Nanobody edits against an LpdD-like chaperone-like domain

The target was an LpdD-like chaperone-like domain-containing protein from Eubacteriales, possibly a single domain of the full protein. The binder was a 124-residue nanobody.

Target sequence: MINHTELTAGKGRFKVTLFLQETGGHGLCCFLTGGERPHVGGTVLASLSERVNDGGMTCNLWNIPLPGHKDSYLAEKLAKTLCLATNQPVAITAGLHVDNASEEDIQLLVSNGCDTVAQYLQLIGKEG

Starting nanobody: QVQLQESGGGLVQAGGSLRLSCATSTHLSNLKGMAWFRQAPGKEREFVAVLLLKIRDTDYANSVKNRFTISRDNAKNTVYLQMNSLKPEDTAVYYCAASKKYSLFYPPERFDNWGQGTQVTVSS

A model of the two together, with the target as the first chain:
């Protein structure tokens, strides 16, 4: 079974939505969008990796930002989070935008984006 | 107002280990970030480690990476800092801090609540 999941956090022009496509255990494909103008600001791929020195788990990350867009920092954090929590490769495309954003506005969008992933982890019993 | 209480500090030889505890007056589910900072005499308070509670993410200062581990116990509403391979430069007052928001970066002003601190002294 391949599930589509849509999760939201925040309100109004600070609302963030995570669109998440499952593959039955072989990866997550995500679009993280929010604010006033949906767009593609960057894409990140995370895949599982084993640390050489202790055998612990980490992720390899490939980050592809579009010029003039900084959404990829948040996407990188969330892709790593999902990759480690689900033991699956994760692709996230992100586009978060609010016109004339203050630093506090950007922080609110970031927090709402993190909240959508927290909701997903709770749904799958991996909230920790 | 969330109250935070650190414990577990003390004197330890270089190369030794300590575990700090930070008990909170609220369920950890009510918080989004818990962090440790430290302050040596005459220096500014510096970031050590952060745990993003619900998204299971951690980050560390480069100076402590691979030596320190942040963790939690939800039943006790407590966050820990396991400090291994301690060095004299780790000597500082260690502070626990809490935030109700996620962030990409964690300067001290992003944290709403602070503990009183616990002294860690590492002798050579």
């Amino acid at each position: 079974m391949i599930n589509h999941t849509e999760l939201t956090a925040g309100k109004g022009r600070f609302k963030v939505t995570l669109f998440l496509q499952e593959t039955g255990g072989h990866g997550l494909c995500c679009f993280l969008t929010g604010g006033e103008r949906p767009h593609v600001g960057g894409t990140v791929l995370a895949s599982l990796s084993e640390r050489v020195n202790d055998g612990g788990m980490t992720c390899n990350l490939w980050n592809i930002p579009l010029p003039g867009h900084k959404d990829s920092y948040l996407a990188e954090k969330l892709a790593k989070t999902l990759c480690l929590a689900t033991n699956q490769p994760v692709a996230i495309t992100a586009g978060l935008h609010v016109d004339n954003a203050s630093e506090e506005d950007i922080q609110l969008l970031v927090s709402n984006g993190c909240d959508t992933v927290a909701q997903y982890l709770q749904l799958i019993g991996k909230e920790g | 107002q969330v109250q935070l209480q650190e414990s577990g500090g003390g004197l330890v030889q270089a190369g030794g280990s300590l575990r700090l505890s930070c008990a909170t007056s609220t369920h950890l589910s009510n918080l989004k970030g818990m962090a440790w900072f430290r302050q040596a005499p005459g220096k500014e308070r510096e970031f050590v480690a952060v745990l993003l509670l619900k998204i299971r993410d951690t980050d560390y200062a480069n100076s402590v990476k691979n030596r320190f581990t942040i963790s939690r116990d939800n039943a006790k509403n407590t966050v820990y800092l396991q400090m291994n391979s301690l060095k004299p430069e780790d000597t500082a007052v260690y502070y626990c801090a809490a935030s109700k928001k996620y962030s990409l970066f964690y300067p001290p002003e992003r944290f709403d609540n602070w503990g009183q601190g616990t002294q860690v002294t590492v002798s050579s």

The site was mostly helical, spanning target residues Y73 to A85 and E103 to L121, with the tail ending in E127 and G128 alongside. The nanobody approached mainly through CDR2 and CDR3. Numbering runs sequentially along each chain, without an antibody scheme.

All structures and binding effects here were computed, and none has been tested experimentally. Each mutant was built from, and compared with, the best design up to that point, called the parent.

1. The first edit was I to L at position 55, in CDR2, and the verdict was a predicted gain. Isoleucine had rested against target C114, V117 and A118. Leucine kept those contacts and added T81, although binder L52 eased away from target K77. Moving the branch farther from the backbone probably suited this largely nonpolar patch. L55 was carried forward.

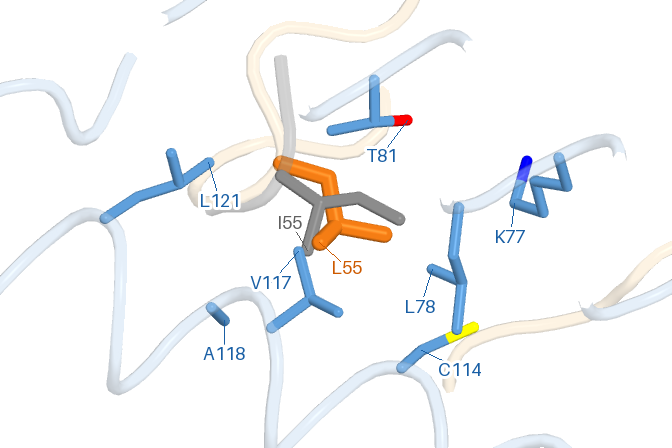
I to L at binder position 55 near target T81, C114, V117 and A118, with the old side chain gray, the new one orange and target residues blue. The close-ups each come from a single predicted structure, whose polar contacts are dashed; the text goes by what most predictions agree on, which may be fewer bonds.

2. With Y to G at position 106, in CDR3, the mutant was expected to fall far short of the parent. The tyrosine had hydrogen-bonded to target K77, and without it no reliable binding arrangement emerged. Glycine removes both the hydroxyl and the ring while loosening the backbone, so the cause may have been the lost bond, a less ordered loop, or both.

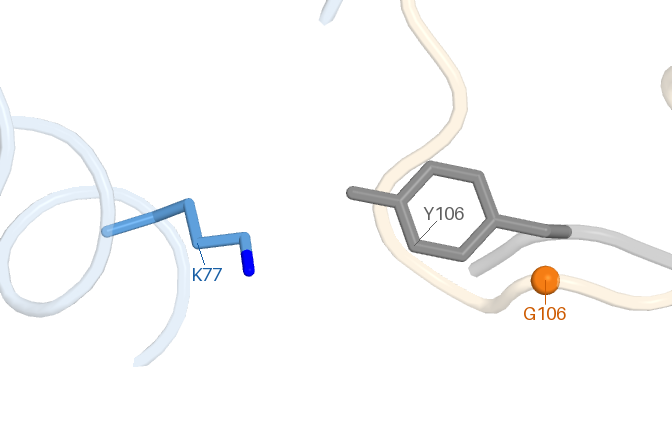
Y to G at binder position 106, with target K77.

3. Once L to G at position 53 in CDR2 was combined with Y to H at position 102 and S to L at position 103 in CDR3, the predicted grip was far looser. L53 had only grazed target G128, and S103 had lightly touched K77, Q107 and V110. Y102 had done more, lying against target C114 and D115 with its backbone hydrogen-bonded to S111. The mutant could not be placed with confidence, and no single edit could be blamed.

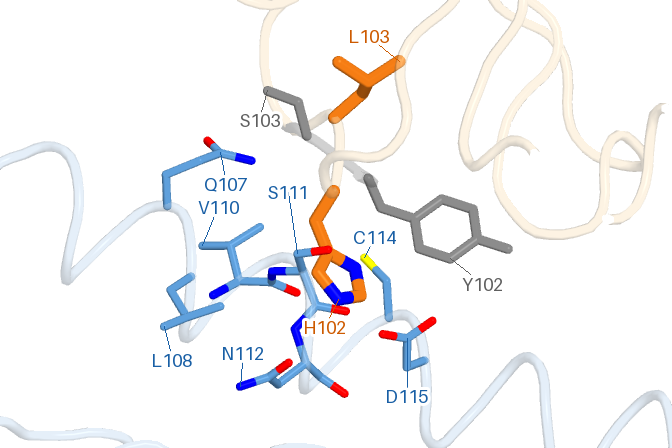
Y to H at position 102 and S to L at position 103, laid onto the parent's pose near target Q107, V110, S111, C114 and D115.

4. For S to N at position 103 alone, the prediction was a loss. Asparagine retained serine's faint contacts with target K77 and Q107 but dropped the one with V110. The larger amide gained no new partner, though so small a shift in contacts hardly explained the result.

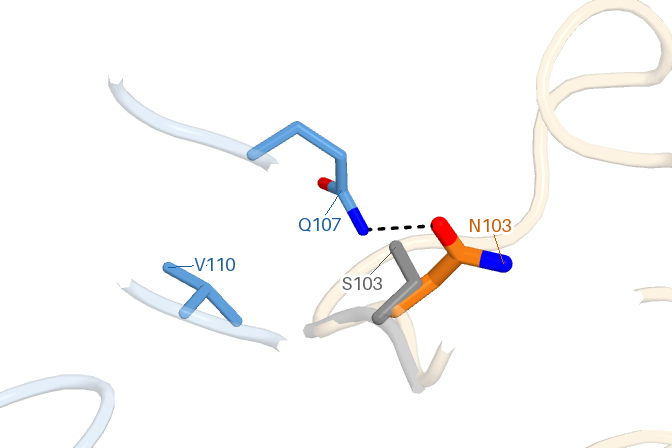
S to N at binder position 103, beside target Q107 and V110.

5. Carrying L to Y at position 104, in CDR3, the binder was expected to underperform the parent. Leucine had nestled among target Y73, L74, K77 and V110. Tyrosine kept the last three but traded Y73 for C114. A compact aliphatic group probably fitted this hollow better than a long, flat ring with a polar tip.

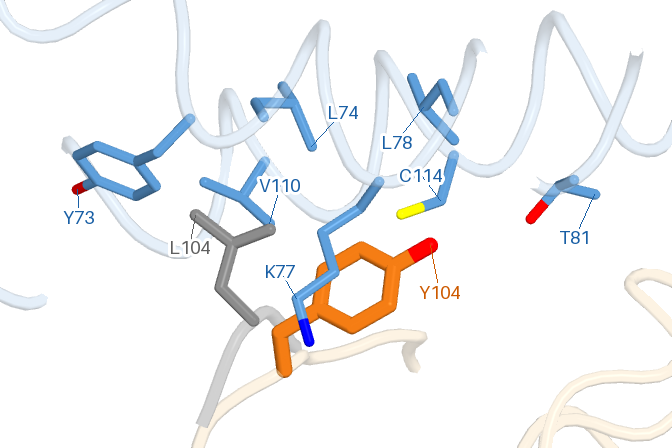
L to Y at binder position 104, among target Y73, L74, K77, V110 and C114.

6. After R to D at position 56, in CDR2, the modeled hold on the target was much weaker. Arginine had stretched along target A85, K126, E127 and G128, hydrogen-bonding to the K126 backbone. The aspartate mutant found no dependable placement. Its short side chain offered little surface for packing, and its negative charge may have been repelled by E127 and the nearby end of the target chain.

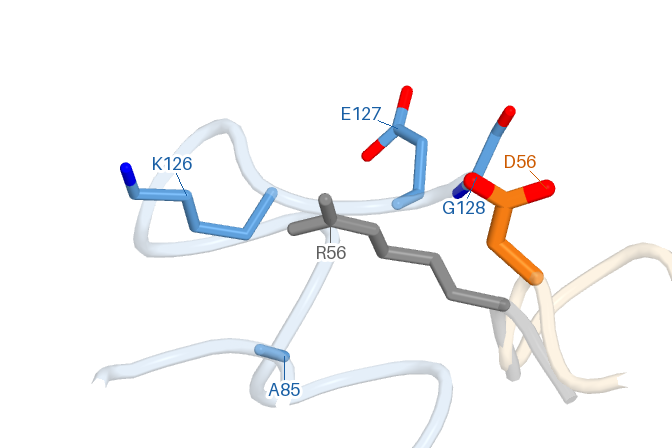
R to D at binder position 56, laid onto the parent's pose beside target A85, K126, E127 and G128.

7. Next came L to D at position 52, K to N at position 54 and R to P at position 56, all in CDR2. The verdict was a large predicted loss. L52 had skimmed target K77, K54 had brushed A118, L121, E127 and G128, and R56 had held the tail. No trustworthy complex remained to inspect. The edits removed two positive charges, added a negative one and constrained the backbone, but their effects could not be separated.

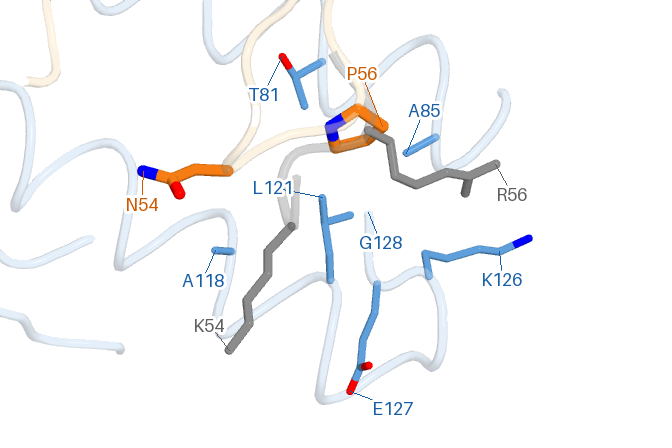
R to P at position 56 and K to N at position 54, near target T81, A85, A118, L121 and K126 to G128.

8. With K to Y at position 101, in CDR3, the mutant was expected to track the parent closely. Lysine had just reached target S111, whereas the ring settled against it. Covering more of a small polar residue apparently offered little, and K101 stayed.

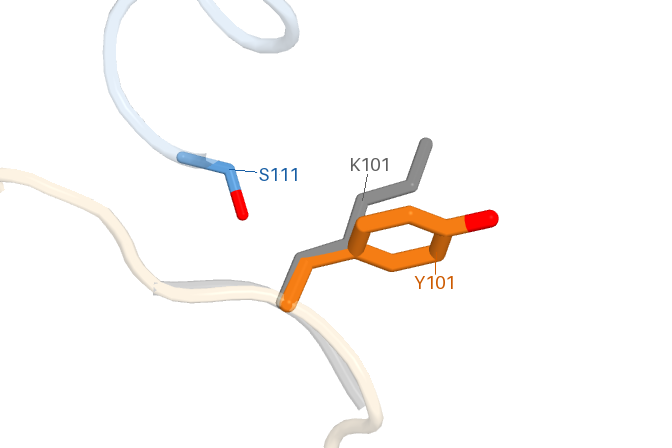
K to Y at binder position 101, next to target S111.

9. Once Y to W at position 102 was made, the computed grip was far looser than the parent's. Tyrosine had lain against target C114 and D115 while its backbone bonded to S111. With tryptophan, the complex could not be modeled convincingly. Any residue has those backbone atoms, so the likelier problem was that the broader indole could not sit against the helix while keeping them in place.

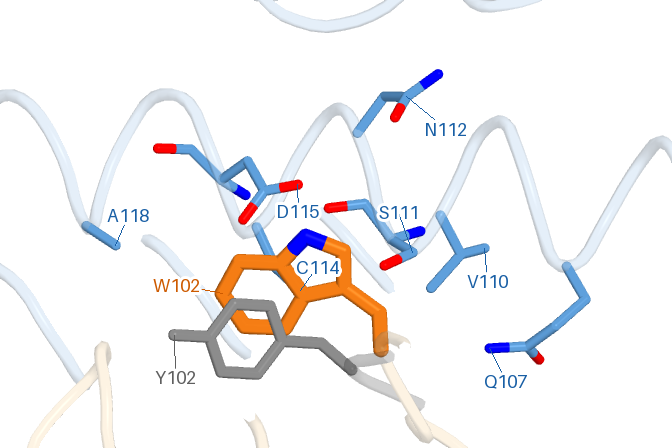
Y to W at binder position 102, laid onto the parent's pose near target S111, C114, D115 and A118.

10. For S to D at position 103, the predicted effect was neutral. Serine's glancing contacts with target K77, Q107 and V110 gave way to firmer packing on Q107, and neighboring binder Y102 now packed against target S111. Aspartate is about the size of asparagine, so bulk alone could not explain the asparagine mutant's loss. Serine was retained.

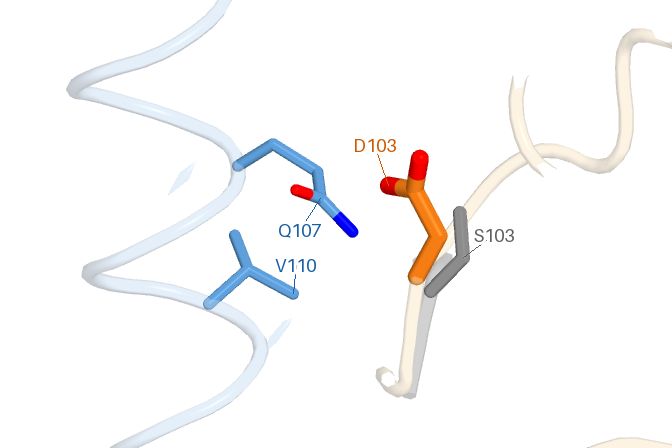
S to D at binder position 103, beside target Q107 and V110.

11. With R to F at position 56, the binder was predicted to outbind the parent. Phenylalanine stayed against target K126, E127 and G128 but exchanged A85 for L121. The hydrogen bond to the K126 backbone disappeared, as did one from binder framework residue R72 to the target G128 backbone. Nonpolar packing on L121 seemed to outweigh both, suggesting that this position did not need a positive charge. F56 was carried forward.

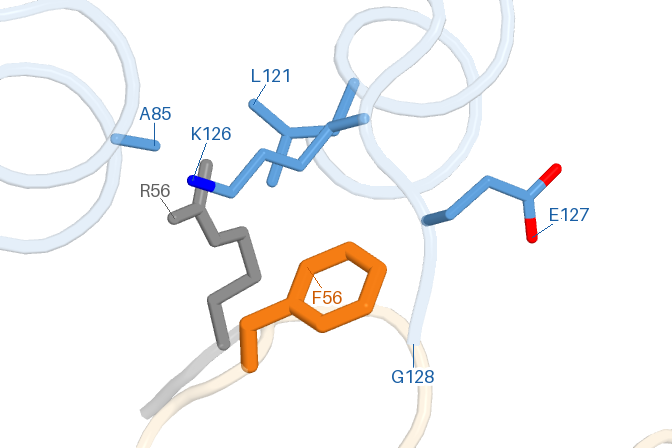
R to F at binder position 56, with target A85, L121, K126, E127 and G128.

12. After F to P at position 56, the modeled grip was about as tight as the parent's. Proline gave up the tail, kept target L121 and picked up T81. Binder D57 now packed on and hydrogen-bonded to T81, while binder L55 lost its packing on T81 and C114. These exchanges apparently balanced, and proline alone did not reproduce the loss seen in mutant 7. The parent kept F56.

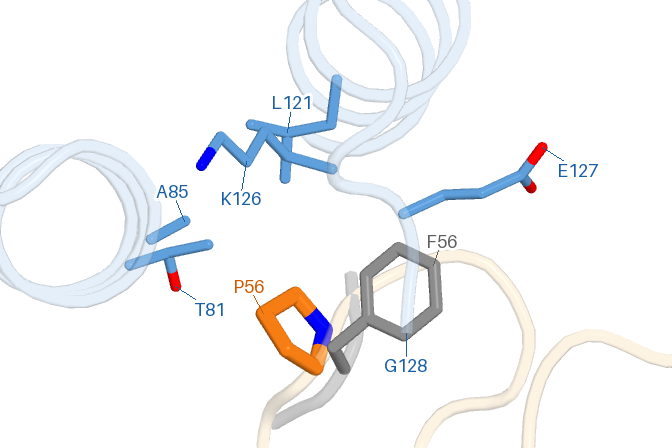
F to P at binder position 56, with target T81, A85, L121 and K126 to G128.

13. L to Y at position 52 was computed to be neutral. The ring leaned on target K77, which leucine had scarcely reached. Aromatic rings can pack well along a lysine's hydrocarbon stem, but here the extra contact brought no evident benefit, and L52 remained.

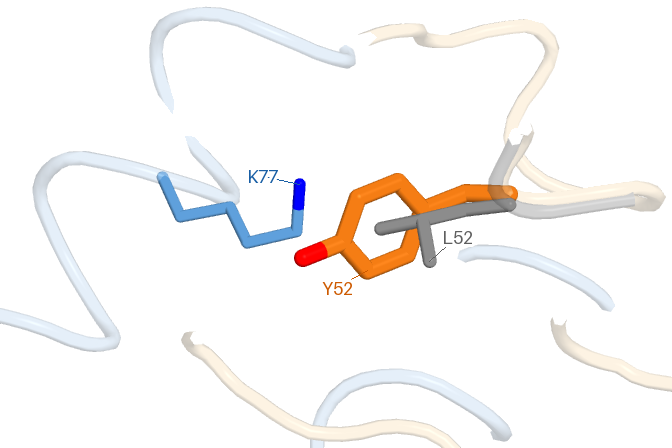
L to Y at binder position 52, beside target K77.

14. With K to G at position 54 and F to P at position 56 in CDR2, plus S to A at position 99 in CDR3, the mutant was expected to outbind the parent. Position 54 went from grazing target A118 and L121 to grazing A118 and E127. P56 again left the tail to sit on T81 and L121, and binder D57 again packed on and bonded to T81. Binder L55 released T81 and C114, and D57 lost its salt bridge to target K77. Neither residue at position 99 made lasting contact with the target. Proline alone had been neutral, so the gain probably involved G54, A99 or the combination. Glycine may have helped the loop accommodate proline, but that was not isolated. All three edits were carried forward.

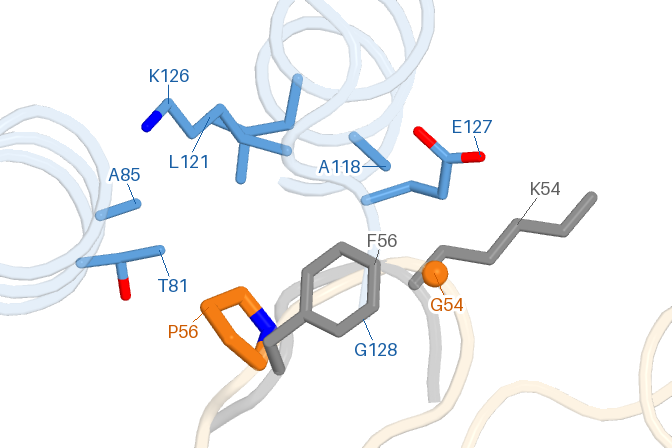
F to P at position 56 and K to G at position 54, near target T81, A85, A118, L121 and K126 to G128.

15. Once L to A at position 52, G to A at position 54 and S to D at position 103 were made together, the predicted grip was far looser. A52 lost leucine's faint touch on target K77, and A54 brushed A118 and L121 in place of A118 and E127. S103 had hydrogen-bonded to target Q107 in this parent, whereas D103 only skimmed K77, Q107 and V110. Binder R110 also lost its hydrogen bond to Q107, and the return of the salt bridge from binder D57 to target K77 did not compensate. Weakened bonding at Q107 was one plausible cause, but D103 had been neutral in an earlier parent, and either alanine could have disturbed CDR2.

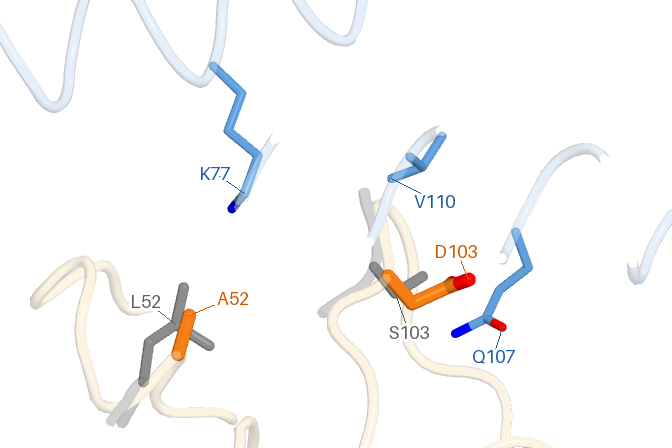
S to D at position 103 and L to A at position 52, with target K77, Q107 and V110.

The best design overall was mutant 14, which differed from the start at G54, L55, P56 and A99. Its interface was modeled with confidence, and it was predicted to bind far better than the starting nanobody.

Final nanobody: QVQLQESGGGLVQAGGSLRLSCATSTHLSNLKGMAWFRQAPGKEREFVAVLLLGLPDTDYANSVKNRFTISRDNAKNTVYLQMNSLKPEDTAVYYCAAAKKYSLFYPPERFDNWGQGTQVTVSS

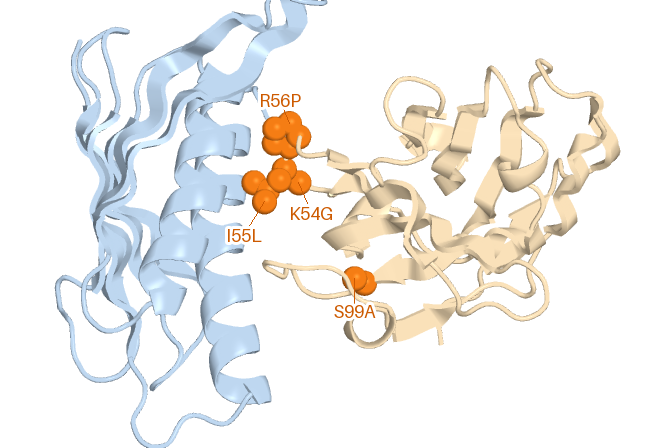
The whole final complex, with the target pale blue, the binder pale orange and the side chains that differ from the start as orange spheres.

The predictions favored close-fitting, mostly nonpolar side chains on the target's helices. In CDR3, that meant leucine at position 104 among target Y73, L74, K77 and V110, and tyrosine at position 102 across S111, C114, D115 and A118, with its backbone bonded to Q107 and S111. In CDR2, it meant leucine at position 55 on target V117 and A118, and phenylalanine or proline at position 56 on L121. Hydrogen bonds to the target's tail appeared dispensable. G54 and A99 were favored only as a set with P56.

Polar contacts completed the modeled interface: binder S103 and R110 bonded to target Q107, and binder D57 to target T81. Salt bridges joined binder K32 to target D115 and binder R110 to target E103, although K32, D57 and R110 were never varied. The predictions argued against aspartate at position 56, tryptophan at 102, asparagine at 103, tyrosine at 104 and stripping Y106 to glycine, while tyrosine at 52 or 101 added contact without any expected benefit.